Target, an AlpA family transcriptional regulator from Oxalobacteraceae: MNQPKKFLRLPAVIDIVGIQRTAIYERIKAGNFPKPISLGPRAVVWDSTEIASWQEDCIASARSPTPT

Starting nanobody, numbered sequentially along the chain: QVQLVESGGGLVQAGGSLRLACIASGRTDSIKPMAWFRQAPGKEREFVAAIDLPRGNTYYGESVKGRFTISRDNAKNTVYLQMNRLKPEDTAVYFCAASFLRYIDIPDESKYKFWGQGTQVTVSS

Co-folded model of the target and the binder:
């Protein structure tokens, strides 16, 4: 977890997480995906460390929801 | 482990206000979202509001949007629900819930691991 942060644009996020734009934005509304960081109008990025954290949560949820 | 204790419930006339508090103890630094759910007699439990403690993003059920406000204290171990313009339909037991997972379907009660005992809110007309 000592990797430098990267700002990822949407195409890179889609490539990393394997879900498309519509699904990403629906998940953001539900709290189930990291919100983007606005760099300006029509310029949004994602923090790569938050994307990684989301992946870990997905893995944890899929494997065992009972004990934490 | 985490323990959650709700307070602030009671009887209020329609149009009134109440402020609920949920105090977390135990491994509170691991809590990510905290949420309020409510259950009226004979009804299924309904999502009310939630806050993502790390960033402070808030989420609201449609029936309470614009009337209820969720907030957190600076230590991120207490969450408040300010309930304004209360209606008889808001009468329910209000439960506080928490999860160690940050990115969950916030309105889905099955995603929350820790639950309080609930506090009764009664709105008379």
């Amino acid at each position: 977890m000592n990797q430098p942060k990267k700002f990822l644009r949407l195409p890179a996020v889609i490539d990393i997480v394997g879900i498309q734009r519509t699904a990403i934005y629906e998940r953001i509304k539900a709290g189930n995906f990291p919100k983007p960081i606005s760099l300006g109008p029509r310029a949004v990025v994602w923090d790569s460390t938050e994307i990684a954290s989301w992946q870990e949560d997905c893995i944890a949820s899929a494997r065992s929801p009972t004990p934490t | 482990q985490v323990q959650l204790v709700e307070s602030g419930g009671g009887l209020v006339q329609a149009g009134g206000s109440l402020r609920l508090a949920c105090i977390a103890s135990g491994r509170t630094d691991s809590i990510k979202p905290m949420a309020w759910f409510r259950q009226a007699p004979g009804k299924e439990r309904e999502f009310v509001a939630a806050i993502d403690l790390p960033r402070g993003n808030t989420y609201y059920g449609e029936s309470v949007k614009g009337r209820f406000t969720i907030s957190r204290d600076n230590a991120k171990n207490t969450v408040y629900l300010q309930m304004n313009r209360l209606k008889p339909e808001d009468t329910a037991v209000y439960f506080c819930a928490a999860s160690f997972l940050r990115y969950i379907d916030i309105p889905d009660e099955s995603k929350y691991k820790f639950w309080g005992q609930g506090t009764q809110v009664t709105v008379s007309s």

All structures and effects on binding were computed, and none was tested experimentally.

The site centred on the target's Ala30–Lys35 stretch, mostly loop, and a helix carrying Glu50, Ser53, Trp54 and Asp57. The nanobody's CDR3 spanned both, with Tyr103 packed between them and the backbones of Ile104 and Ile106 hydrogen-bonded to target Asn32 and Ala30. From CDR2, Asn57 and Tyr59 lay against the loop, while Arg55 joined CDR3's Arg102 in salt bridges to target Glu50.

## Variant 1

For Tyr103→Phe + Ile104→Asn, predicted binding was lower. Tyr103 had packed against target Asn32, Phe33, Pro34, Ser53 and Trp54, and Ile104 had paired its backbone with Asn32. The variant could not be placed reliably, leaving the responsible substitution unclear.

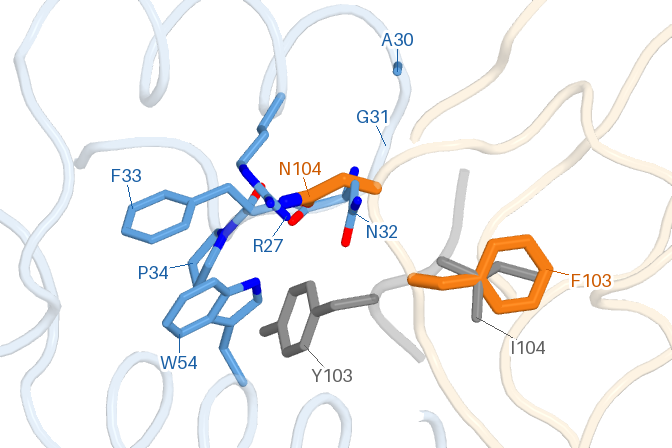
Tyr103→Phe + Ile104→Asn overlaid on the parent pose near target Asn32 and Trp54, with old side chains gray, new ones orange and target residues blue. Here and below, any dashes link polar atoms that lie close in one sampled model; only those that persist from model to model count as bonds in the text.

## Variant 2

Introducing Tyr103→Thr + Ile106→Val weakened modelled binding, and no dependable pose emerged. Threonine probably could not cover the ring's broad patch, although Ile106, which had packed on target Ala30 and Gly31, was shortened too.

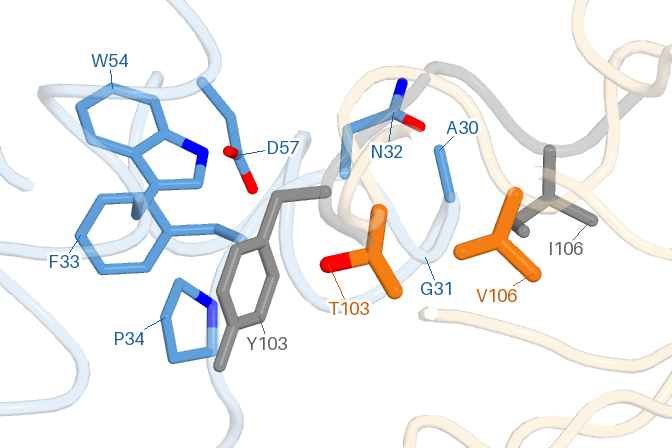
Tyr103→Thr + Ile106→Val near target Ala30, Phe33 and Trp54.

## Variant 3

The Asn57→Trp variant was predicted to bind about as strongly as the parent sequence. In CDR2, asparagine had touched target Lys35, and the larger indole also reached Pro34. That extra surface brought no clear benefit, and the substitution was not kept.

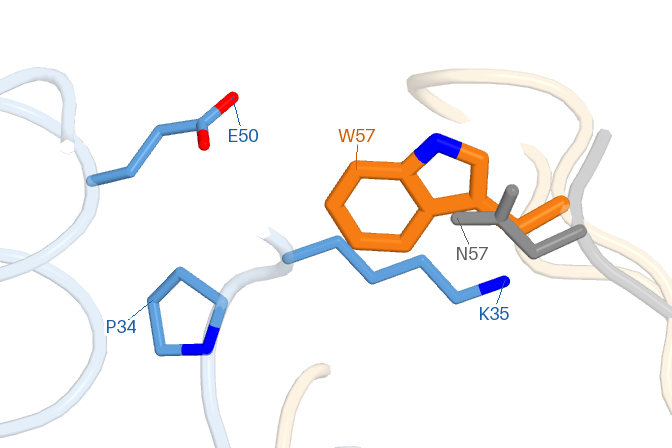
Asn57→Trp beside target Pro34 and Lys35.

## Variant 4

Between the parent sequence and Tyr103→Asp + Ile106→Tyr, the parent was the better predicted binder. The variant's pose was uncertain. A carboxylate would plausibly suit the nonpolar patch around target Phe33 and Trp54 poorly, but the added bulk at 106 may also have mattered.

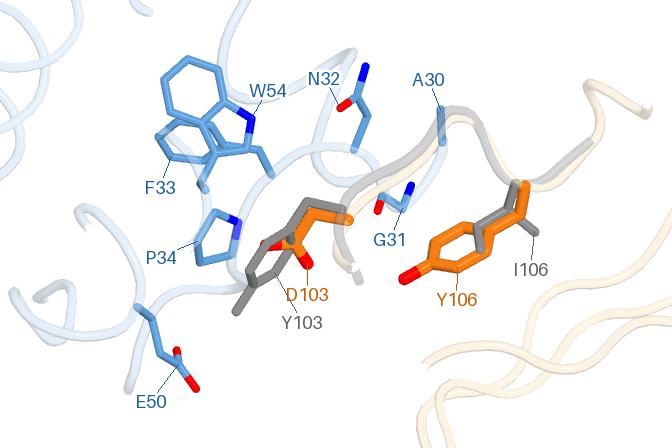
Tyr103→Asp + Ile106→Tyr overlaid on the parent pose near target Ala30, Phe33 and Trp54.

## Variant 5

With Arg55→Tyr + Lys113→Gln, computed binding fell. Arg55 had paired with target Glu50, and CDR3's Lys113 had rested on Pro67 in the target's tail. No reliable pose showed what replaced these contacts, but tyrosine cannot supply the charge for a salt bridge.

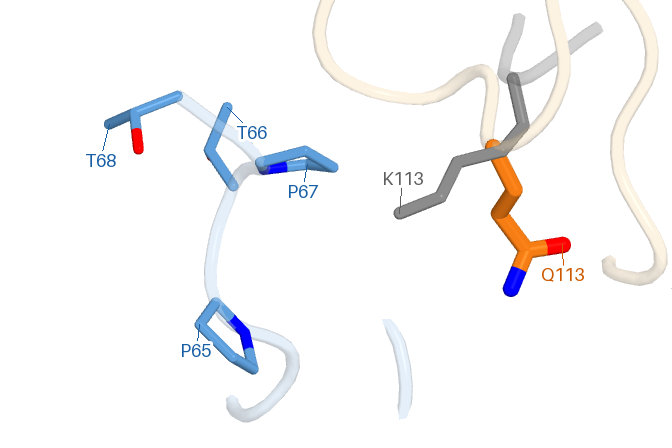
Lys113→Gln near target Thr66 and Pro67.

## Variant 6

Introducing Tyr103→Phe + Asp105→His greatly improved predicted binding, and this became the parent sequence. Phe103 kept tyrosine's packing and its backbone hydrogen bond to target Asp57, so those contacts needed no hydroxyl. His105 packed on target Ala30, which aspartate had only grazed.

Either substitution could have driven the gain. The shared Phe103 also cast suspicion on Asn104 in variant 1.

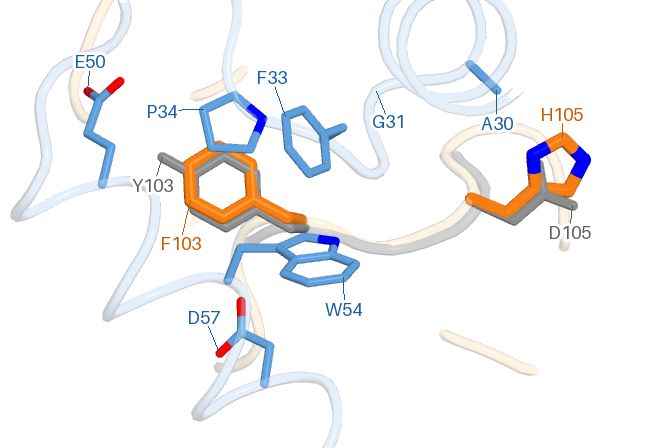
Tyr103→Phe + Asp105→His near target Ala30, Phe33 and Trp54.

## Variant 7

The Tyr59→Arg + Phe103→Tyr variant was expected to bind far less strongly than the parent sequence, and its placement was unreliable. It restored the hydroxyl at 103 and replaced the CDR2 ring lying on target Gly31 with a flexible, charged chain. Since Tyr103 had fitted the starting complex, Arg59 seemed the likelier cause.

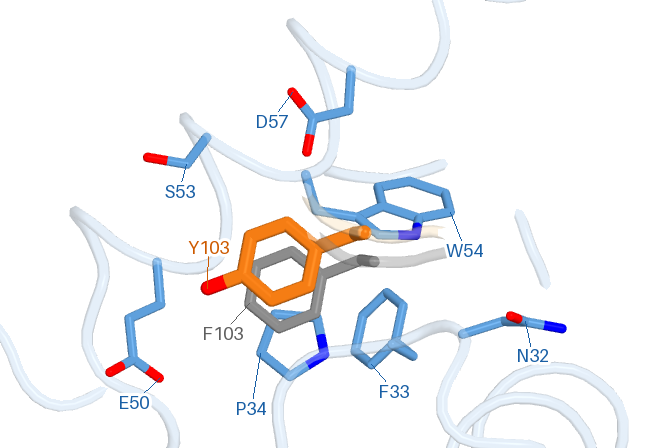
Phe103→Tyr near target Phe33, Pro34 and Trp54.

## Variant 8

Against Tyr59→His alone, the parent sequence was by far the better predicted binder. Even this aromatic replacement left no trustworthy pose. Glycine leaves the backbone exposed, and tyrosine's larger ring probably covered target Gly31 better than the more polar imidazole could.

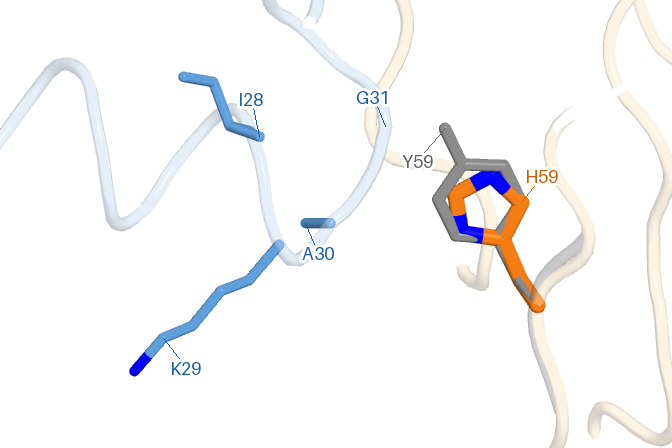
Tyr59→His overlaid on the parent pose near target Lys29, Ala30 and Gly31.

## Variant 9

For Asn57→Trp, now alongside Phe103 and His105, predicted binding was higher, and the substitution was carried forward. The indole again added target Pro34 to the Lys35 contact, a natural match for proline's ring and lysine's aliphatic stem. The contacts did not explain why it helped here and not in variant 3.

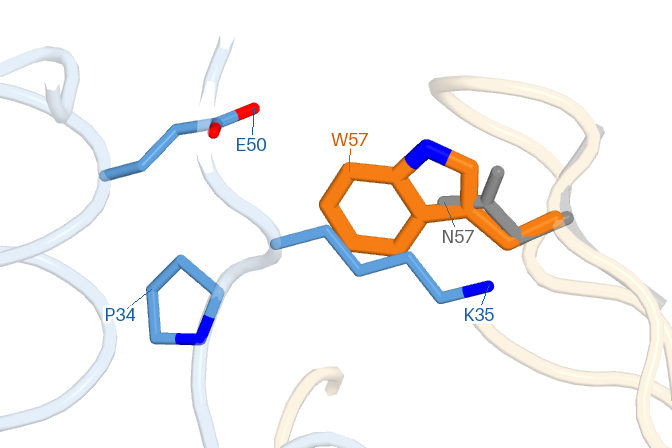
Asn57→Trp beside target Pro34, Lys35 and Glu50.

## Variant 10

Introducing Phe103→Met + Ser110→Tyr sharply weakened modelled binding and left the pose unresolved. Ser110 in CDR3 had made no consistent target contact, so suspicion fell on position 103. Methionine is hydrophobic but lacks a flat face to set against target Pro34 and Trp54.

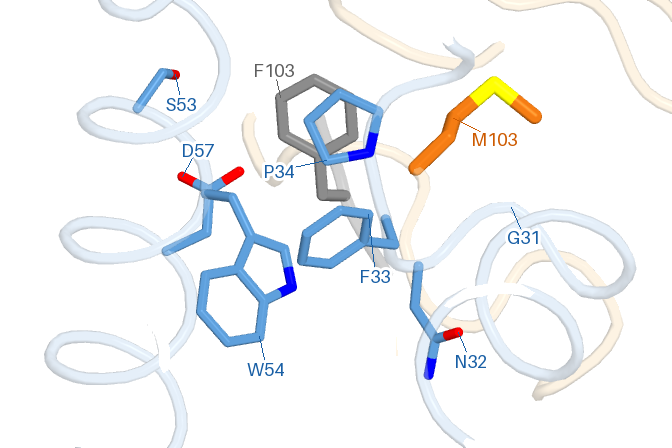
Phe103→Met overlaid on the parent pose near target Phe33, Pro34 and Trp54.

## Variant 11

The Trp57→Tyr + His105→Pro variant was predicted to bind much less strongly than the parent sequence. Tyr57 kept target Lys35 but lost Pro34. Pro105 packed on target Asn32, which His105 had only brushed in this parent.

Ile104 lost its backbone hydrogen bond to that asparagine, while Phe103 gained one. Proline, with its constrained backbone and missing amide hydrogen, may have shifted the loop pairing.

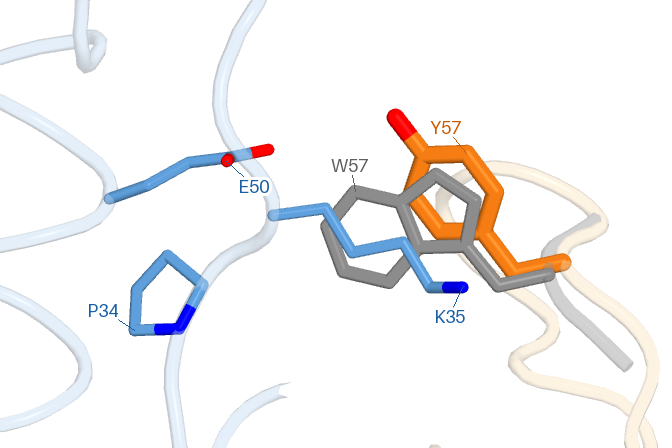
Trp57→Tyr beside target Pro34 and Lys35.

## Variant 12

Of the parent sequence and Arg55→Met + Ile106→Phe, the parent was expected to bind better. Met55 scarcely reached target Glu50, whereas Phe106 preserved isoleucine's contacts. Elsewhere, Trp57 slipped off target Pro34, and Tyr59 gained target Lys29 and Ala30. As in variant 5, removing arginine's charge was a plausible cause, though not an isolated one.

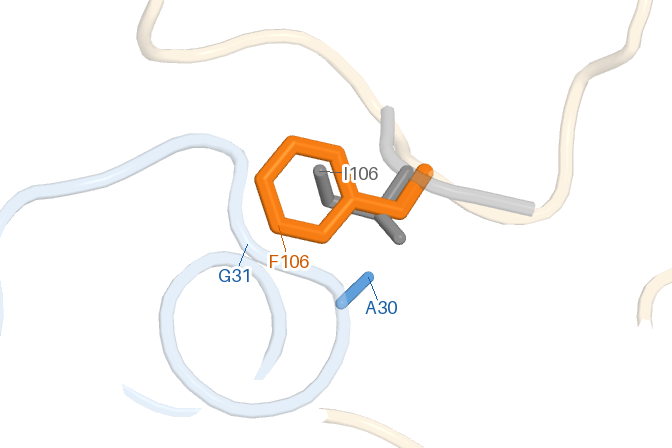
Ile106→Phe beside target Ala30 and Gly31.

## Variant 13

For Leu101→Ile + Ile104→Val, computed binding was far lower. Ile101 packed on target Asp57 as leucine had, but Val104 lost the backbone hydrogen bond to target Asn32. Phe103 also stopped packing on that residue, and a new backbone bond to it from His105 evidently did not compensate. As in variant 11, the pairing appeared to have slipped.

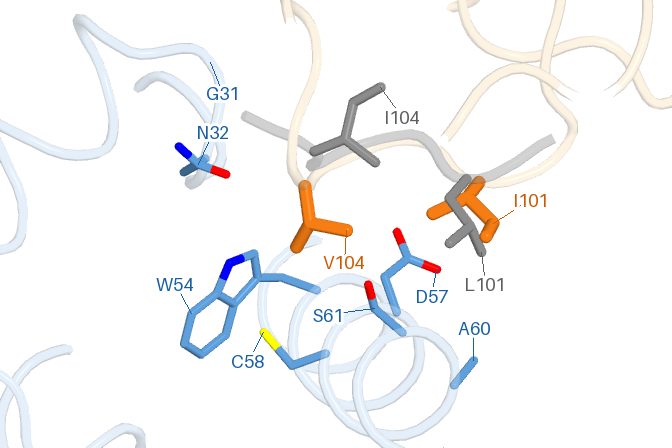
Leu101→Ile + Ile104→Val near target Gly31, Asn32 and Asp57.

## Variant 14

Introducing Pro33→Val + Ile106→Val improved predicted binding, and both were kept. Position 33, in CDR1, made no consistent target contact before or after. Val106 gave up packing on target Ala30 and Gly31 but retained its backbone bond to Ala30, while Tyr59 gained target Lys29 and Ala30.

The smaller valine might have let Tyr59 settle closer, but those contacts had also appeared with Phe106, so the cause remained open.

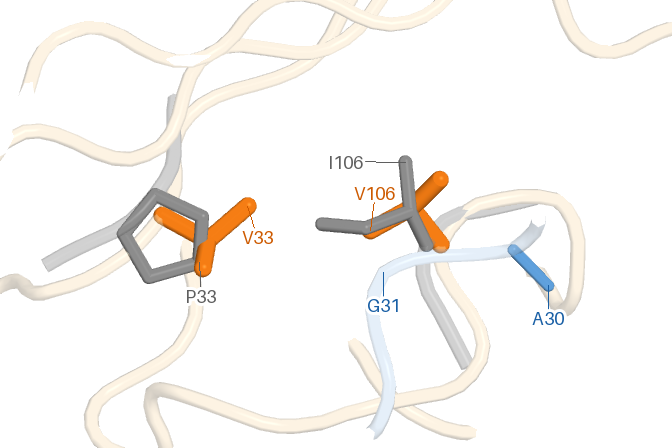
Pro33→Val + Ile106→Val, with target Ala30 and Gly31.

## Variant 15

The Phe103→Asp + Ile104→Val variant was predicted to bind far more weakly than the parent sequence and had no credible pose. It put a charge where the ring had met target Phe33 and Trp54, and shortened the residue paired with target Asn32. Both substitutions had featured in earlier losses, and either might have sufficed.

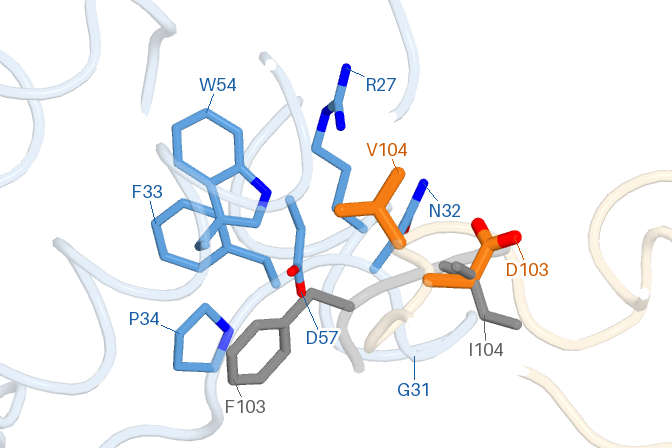
Phe103→Asp + Ile104→Val overlaid on the parent pose near target Asn32, Phe33 and Trp54.

## Variant 16

Compared with Tyr59→Ile, the parent sequence was the stronger predicted binder. Tyrosine had spanned target Lys29, Ala30, Gly31 and Lys35, whereas isoleucine reached only Ala30. Together with His59, this suggested that neither hydrophobicity nor aromaticity alone could replace tyrosine's reach.

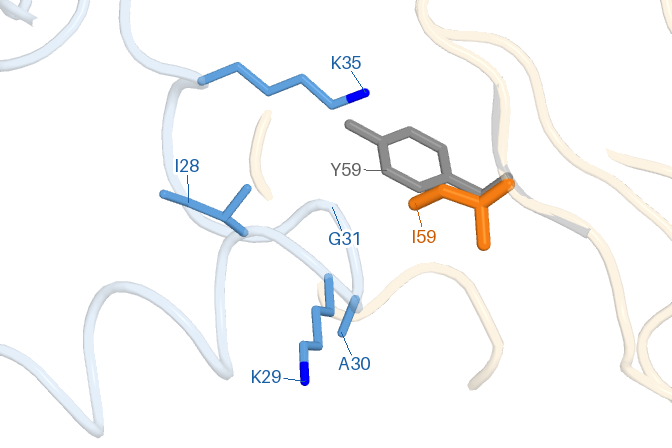
Tyr59→Ile near target Lys29, Ala30, Gly31 and Lys35.

## What the target wanted

The best design was variant 14, carrying Pro33→Val + Asn57→Trp + Tyr103→Phe + Asp105→His + Ile106→Val. It had a confidently modelled interface and far better predicted binding than the start.

Final sequence: QVQLVESGGGLVQAGGSLRLACIASGRTDSIKVMAWFRQAPGKEREFVAAIDLPRGWTYYGESVKGRFTISRDNAKNTVYLQMNRLKPEDTAVYFCAASFLRFIHVPDESKYKFWGQGTQVTVSS

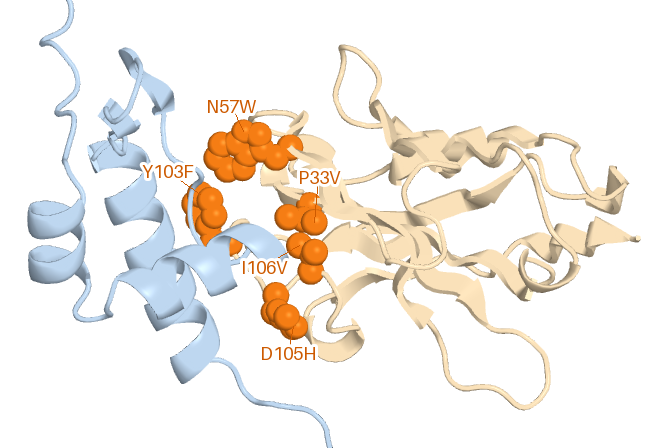
The final complex, with the target pale blue, the nanobody pale orange and the substituted side chains as orange spheres.

The predictions favored an aromatic ring at nanobody position 103, phenylalanine in the best design, against target Phe33, Pro34 and Trp54. In CDR2 they favored Tyr59 across target Lys29–Gly31 and, once Phe103 and His105 were present, Trp57 on target Pro34 and Lys35. Arg55 and Arg102 supplied positive charge to target Glu50, and Leu101 rested on target Asp57, although Arg102 was never varied.

The favored CDR3 kept Ile104 and Val106 backbone-bonded to target Asn32 and Ala30, with His105 against Ala30. Side-chain packing at 106 appeared dispensable. The predictions argued against replacing Tyr59 and, from paired substitutions only, against non-aromatic residues at 103, uncharged residues at 55, substitutions at 104 and proline at 105.